Client: Which surface of the target does this antibody Fv cover?

Consultant: A patch of strands and loops on a DUF3757 domain-containing protein from Rhodobacterales, mixing acidic, basic and aromatic side chains. Every structure and binding outcome here comes from computation, not measurement.

Client: The target sequence is: MLALGLIAVSNSAFAAPPLTCEGYEPDWFLTLTETQAQIRFGRKTDFEIPQSNIAEGQENWPRAYTLIADFDTAIVLVNEVSCALAGREWPITAHVLTQRGQTPILLTGCCTVAE

The starting Fv is: VH: QVQLTESGPGLVAPSQSLSITCTVSGFSLAKNILHWVRQPPGKGLEWLVVIDYDDSKDYNSALKSRLSISKDNSKSQVFLKMNSLQTDDTAMYYCARGMPMDYWGQGTTLTVSS VL: DIELTQSPATLSVTPGDSVSLSCRASQSVDIDLHWYQQKSHESPRLLIKYDPAPESGIPSRFSGSGSGTDFTLSINSVETEDFGMYFCQQSDDFPYTFGGGTKLEIK

Predicted structure:
Amino acid sequence: MLALGLIAVSNSAFAAPPLTCEGYEPDWFLTLTETQAQIRFGRKTDFEIPQSNIAEGQENWPRAYTLIADFDTAIVLVNEVSCALAGREWPITAHVLTQRGQTPILLTGCCTVAE
Amino acid sequence: QVQLTESGPGLVAPSQSLSITCTVSGFSLAKNILHWVRQPPGKGLEWLVVIDYDDSKDYNSALKSRLSISKDNSKSQVFLKMNSLQTDDTAMYYCARGMPMDYWGQGTTLTVSS
Amino acid sequence: DIELTQSPATLSVTPGDSVSLSCRASQSVDIDLHWYQQKSHESPRLLIKYDPAPESGIPSRFSGSGSGTDFTLSINSVETEDFGMYFCQQSDDFPYTFGGGTKLEIK
């Protein structure tokens, strides 16, 4: 009687790599890890990331991050799609929806894997 | 086209108050951050105060008891007040957009002299 | 307050020379360090933001490097229009302090 071993494929690639992102008009800059983010849009704001999700039905991309700070929240959406910015090609697109104040501001730009 | 223009009194006596206006065009104050920066003649830049798009404010530590900032989004104007002027407040006063500051006004000169 | 110390105070060079300007912070400012140029009787002009990211439209001879406390602005092959004052500024924490400046002048 042969014992069939189940190989559990642990998809540790579920964890997104750390990212640096930016955009223009308006200028903004984002550093993003699995658990923390910093958004530079006017002032610098430090966020915790209590959860992130891969799009339903997809393996790795796109991803959404919920960012929480005192009196501020943001949603970051990233996707592995070629992104042109300032005459360069970037491997990842980004959208950031800020929730500070009464009127949300949507930011767009590009990301690369942080070193 | 982004433009910032400062206007102010030019010459003020000691102990009086300064009131300067920054008028902007080509962008929305409701979505941007504005600073005041001064430069005494022949000297470096000194950051004074900021007003963010949500009206939060922060001040130069040494000057905050004498400074106030406000804005009127509908008029595209940012206002600086400084009280108790002294001769060492003589400087060029700039308004600037963003962080880092990507657009600057031409500046307005304030001379504090009796 | 975070103090920024720029050195040297004055740098005299011949056009075509390559130079480095130093900015040292009294504590880590992470990547939140910016460089401005100011020519005589002009407003400051942003050169480098979030060191080392250059501002759009800035000549490629300008570059920034560093992080934390030690930052450098490099100008490869100085041109005559580059003479003037150079300031660093940090935006890590309020107040958003400037360095004292470096004067780049013709030898």

How do you name the residues?

Consultant: Numbering is sequential along each chain, with no antibody scheme. Binder residues are marked heavy or light; unmarked ones are the target's. Each variant is compared with the reference, the best design so far.

Client: Is predicted binding diminished with heavy D52E and heavy Y53E?

Consultant: Yes, diminished. In CDR-H2, heavy 52 switches its salt bridge from R100 to R43. Heavy E53 pairs with R100 but gives up the tyrosine's contact with F41, and heavy D54 loses its bridge to R100. The new charge pairs apparently fail to repay those losses.

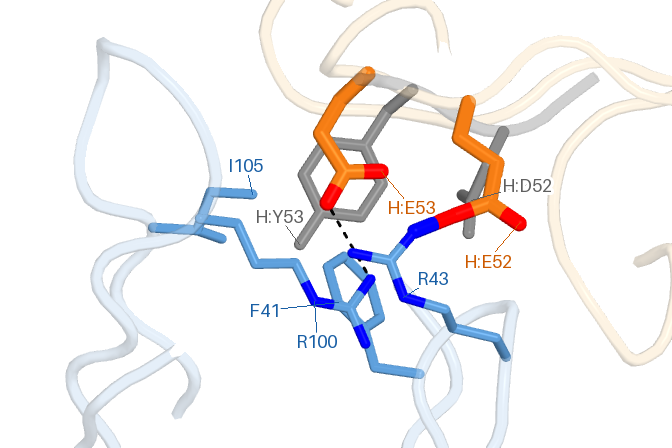
Heavy D52E and Y53E near the target's F41, R43, R100 and I105, with old side chains gray, new ones orange and target residues blue. These views use one predicted model apiece and draw its polar contacts as dashes; the description keeps to bonds found in a majority of the models.

Client: With heavy I33Q and light D32G, K49R and D92L, is the predicted binder stronger or weaker?

Consultant: Much weaker, and it cannot be placed reliably on the target. In the reference, heavy I33 rests on G42, light K49 contacts Y24 and D27, light D32 pairs with R40 and K44, and light D92 with K44. Removing those acids is a plausible cause, though no replacement is isolated.

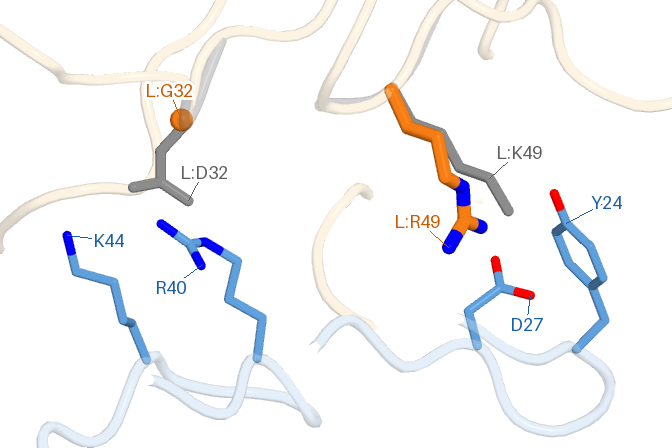
Light K49R and D32G, laid onto the earlier pose, near the target's Y24, D27, R40 and K44.

Client: What is your verdict on heavy D52Y with heavy M99L?

Consultant: Neutral; predicted binding is flat. Heavy 52 trades its R100 salt bridge for packing against G42 and R43, while heavy 99, in CDR-H3, only grazes G42 either way. Neighbouring contacts rearrange, with gains and losses seemingly in balance.

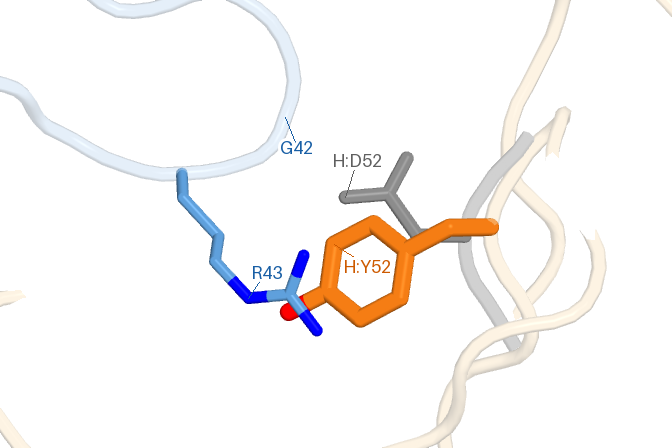
Heavy D52Y by the target's G42 and R43, with the old binder laid onto the new pose.

Client: Do heavy I33F and heavy Y53E diminish binding?

Consultant: No, it is predicted to be undiminished. Heavy F33, in CDR-H1, extends beyond G42 to F41 and R100. Heavy E53 again leaves F41 and pairs with R100. The new ring may make up for the lost one.

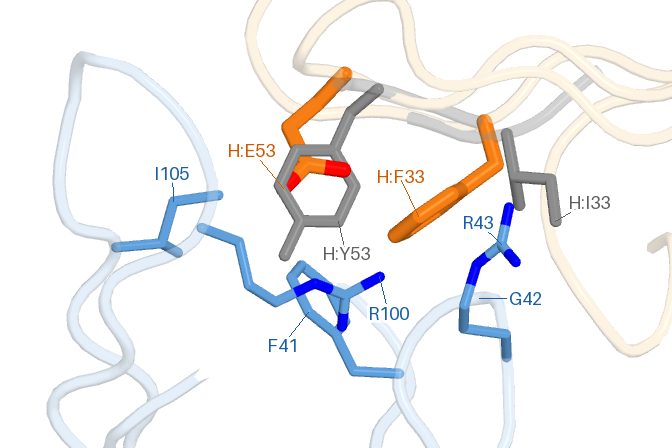
Heavy I33F and Y53E near the target's F41, G42, R43, R100 and I105.

Client: Is heavy D102M stronger or weaker than the reference?

Consultant: A predicted stronger binder, and the new reference. This CDR-H3 aspartate sits close to D27, like charge against like. Methionine hardly reaches D27, so the benefit probably comes from relieving repulsion. It comes even though light D30 loses its salt bridge to R40, and light K49 its bridge to D27.

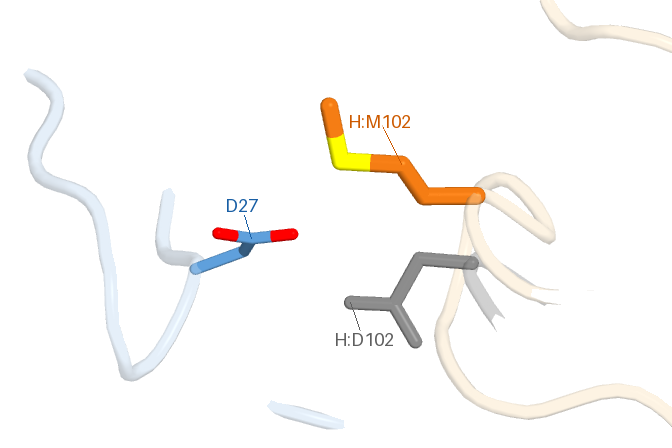
Heavy D102M beside the target's D27.

Client: How would you judge heavy D52Y with heavy S56D?

Consultant: Neutral; modelled binding stays level. In this reference, heavy D52 holds R43 by a salt bridge and a hydrogen bond to its backbone. Tyrosine lies against G42 and R43 instead, while nearby heavy 56 goes from brushing R43 to pairing with it. The charge pair has effectively moved along the loop.

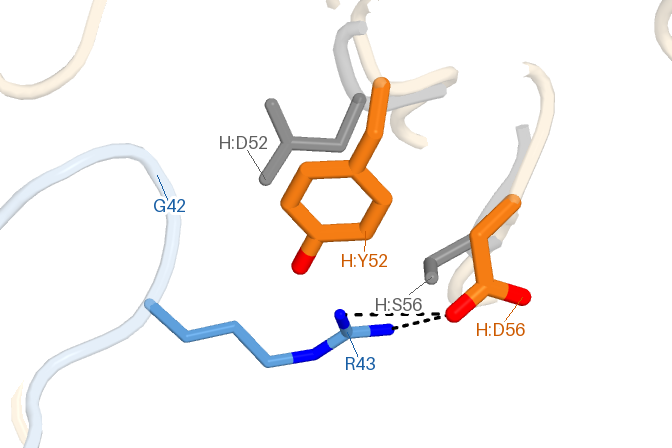
Heavy D52Y and S56D by the target's G42 and R43, with the old binder laid onto the new pose.

Client: Is binding diminished by heavy S56D alone?

Consultant: No, the prediction is about the same. The aspartate forms a salt bridge where serine scarcely meets R43. With heavy D52 already there, another acid may add little, especially as charged groups must shed water to pair.

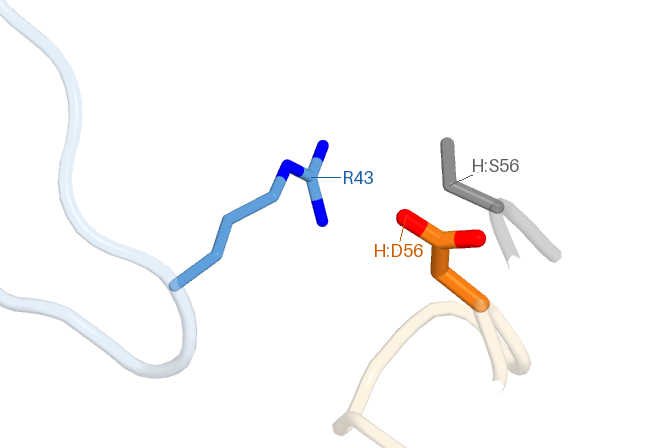
Heavy S56D beside the target's R43.

Client: Stronger or weaker with heavy I33V, D52Y, Y53F and D55G?

Consultant: Neither; it is expected to bind equivalently. The shorter heavy V33 draws back from G42, and heavy Y52 again covers G42 and R43. Heavy 53 loses its hydroxyl and its hydrogen bond to R100, settling against F41. Heavy 55 has no stable contact before or after. These loops seem to accept several arrangements.

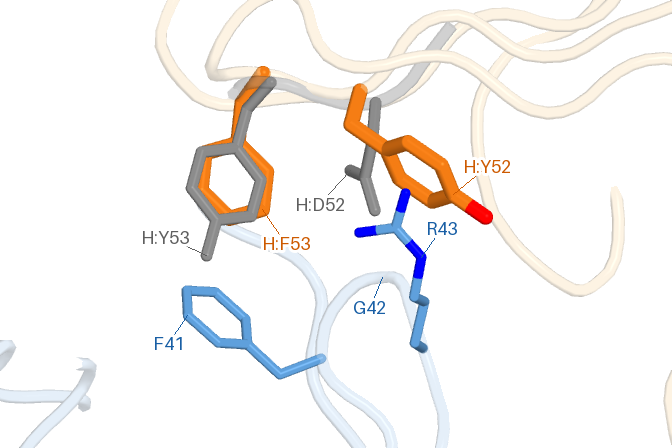
Heavy D52Y and Y53F near the target's F41, G42 and R43, with the old binder laid onto the new pose.

Client: What verdict goes to heavy D52Y with light Y50W, D92I and F94Y?

Consultant: Unfavourable; predicted binding drops sharply. Light W50, in CDR-L2, keeps the tyrosine's contacts with F29 and R40. In CDR-L3, however, light I92 cannot form the salt bridge to K44, and light 94 loosens from R43. Heavy Y52 now reaches only G42. Light D92 is missing from both large losses so far, which makes it a suspect without proving the case.

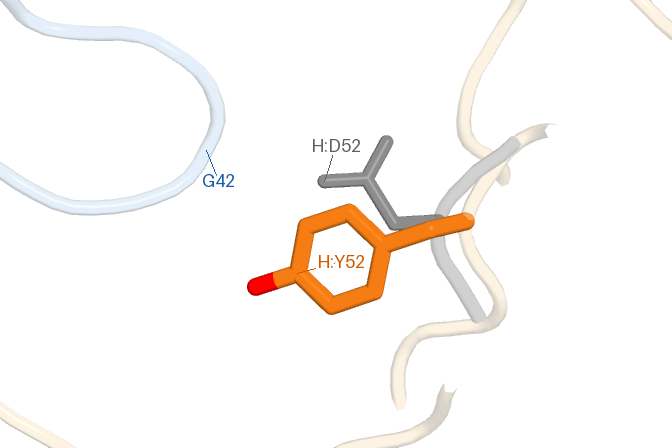
Heavy D52Y by the target's G42, with the old binder laid onto the new pose.

Client: Is binding diminished with heavy K31I and heavy D52Y?

Consultant: No, it is predicted to be enhanced, and both replacements join the reference. In CDR-H1, heavy K31 only skims F41, whereas isoleucine nestles against E25 and P26, and neighbouring heavy N32 gains a hydrogen bond to E25. Heavy Y52 swaps the R43 salt bridge for packing, as before. Since earlier variants carrying it show no gain, I suspect the isoleucine, which suits proline's nonpolar ring, but it is never tried alone.

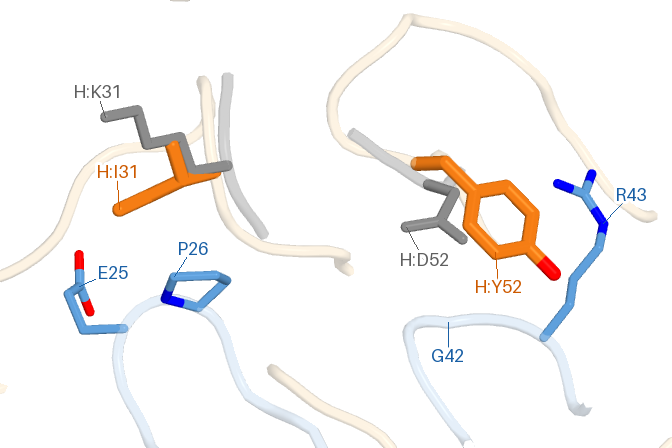
Heavy K31I and D52Y near the target's E25, P26, G42 and R43, with the old binder laid onto the new pose.

Client: Which describes heavy Y53L with light Y50D, stronger or weaker?

Consultant: A far weaker binder in the prediction, with a shifted pose. Heavy L53 still meets F41 but loses the hydrogen bond to its backbone. Light Y50 lies against F29 and R40, whereas aspartate holds neither, despite R40's opposite charge. Other variants tolerate changes at heavy 53, so the missing light-chain ring is the likelier cause.

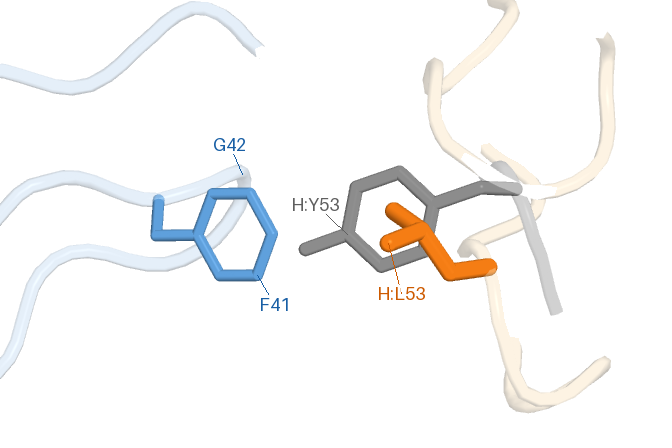
Heavy Y53L near the target's F41 and G42.

Client: Your verdict on heavy A30T, Y53M and M99T with light P52S?

Consultant: Favourable; computed binding goes up, and all of them are carried forward. Heavy M53 keeps the F41 contact without the hydrogen bond, heavy T99 just reaches G42, and heavy 30 and light 52 have no lasting contact in either form. Elsewhere, heavy M102 settles against Y24 and D27, and light A53 against F29. The gain may be indirect, and no single replacement can be credited.

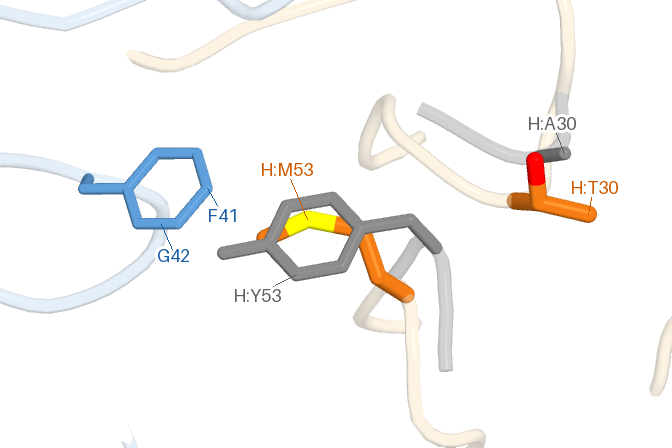
Heavy Y53M and A30T near the target's F41 and G42.

Client: Does heavy I33V diminish binding?

Consultant: No, modelled binding holds. Valine retreats from G42, and heavy I31 and N32 lose touch with E25, but heavy M53 moves onto G42, perhaps compensating.

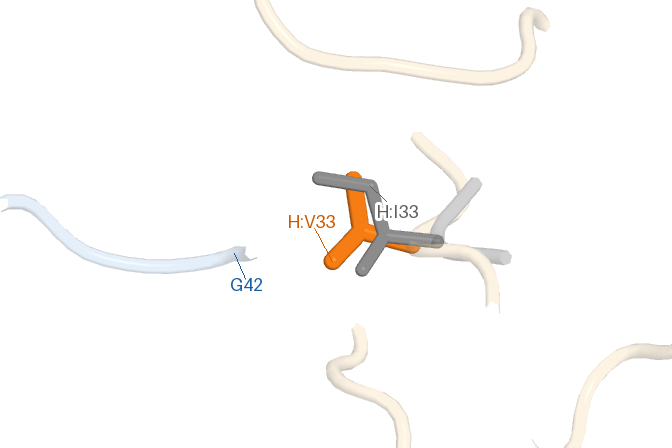
Heavy I33V beside the target's G42.

Client: Is heavy D55G stronger or weaker?

Consultant: Neither; predicted binding is equivalent. Neither aspartate nor glycine at this CDR-H2 position engages the target, so there is little to gain or lose.

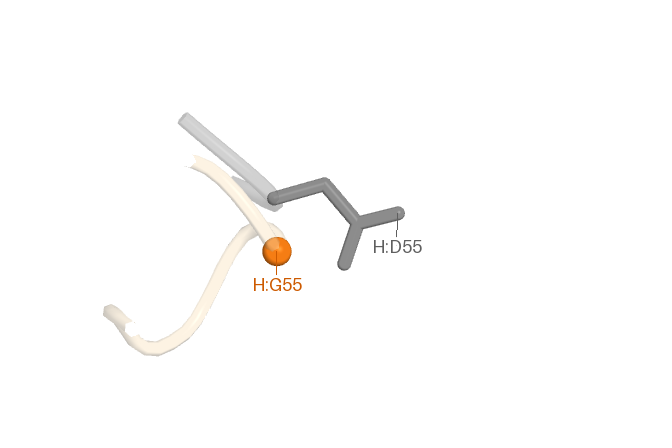
Heavy D55G, with no target residue close enough to be drawn.

Client: And the verdict on heavy D55G with light D93E?

Consultant: Neutral; expected binding is flat. Neither position keeps a target contact before or after. Although light 93 adjoins light D92, it does not share that residue's pairing with K44.

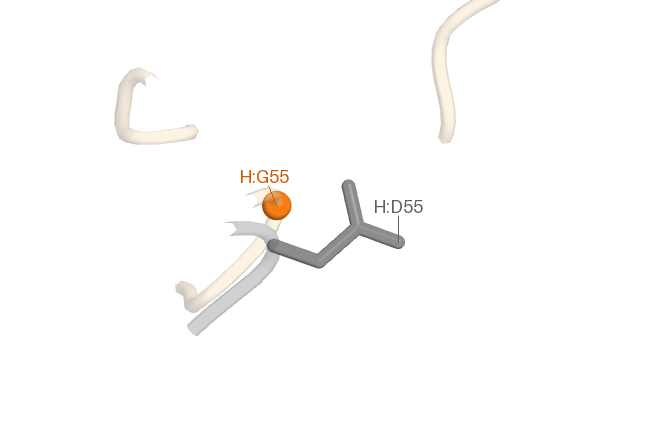
Heavy D55G in the variant with light D93E, with no target residue near enough to be drawn.

Client: Which design is best overall?

Consultant: The one with heavy A30T, K31I, D52Y, Y53M, M99T and D102M, plus light P52S. It is predicted to bind far better than the start, with a confidently modelled interface.

Its sequence is: VH: QVQLTESGPGLVAPSQSLSITCTVSGFSLTINILHWVRQPPGKGLEWLVVIYMDDSKDYNSALKSRLSISKDNSKSQVFLKMNSLQTDDTAMYYCARGTPMMYWGQGTTLTVSS VL: DIELTQSPATLSVTPGDSVSLSCRASQSVDIDLHWYQQKSHESPRLLIKYDSAPESGIPSRFSGSGSGTDFTLSINSVETEDFGMYFCQQSDDFPYTFGGGTKLEIK

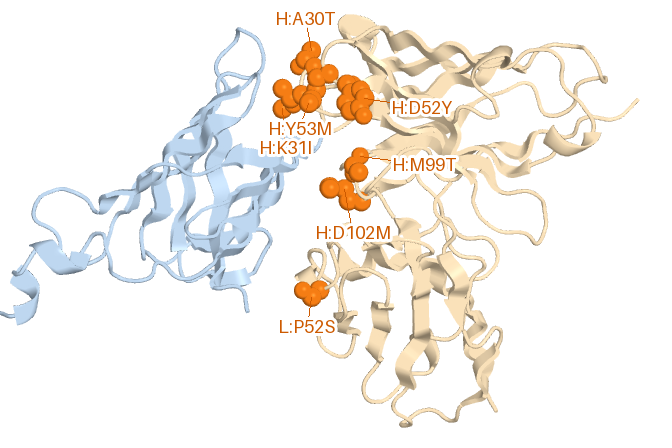
The final complex, with the target pale blue, the binder pale orange and side chains that differ from the start as orange spheres.

Client: What does this target want from a binder?

Consultant: The predictions favour matching charges at each end of the patch. The basic strand residues R40 and K44 take acids at light 32 and 92. The acidic E22, E25 and D27 take bases, light K49 and heavy R97, and an uncharged side chain at heavy 102, the one gain traced to a single replacement.

They also favour an aromatic ring at light 50 against F29 and R40, and probably a nonpolar residue at heavy 31 against P26. The loop from F41 to R43 is more permissive: heavy I33, Y52 and M53 cover it and heavy D58 pairs with R43, but alternatives at heavy 33, 52 and 53 often fare similarly.

Avoid an acid facing D27, and be wary of removing the light-chain acids or the ring at light 50, though that evidence comes from combined replacements. Expect little from another acid beside R43, or from changing heavy 55 or light 93.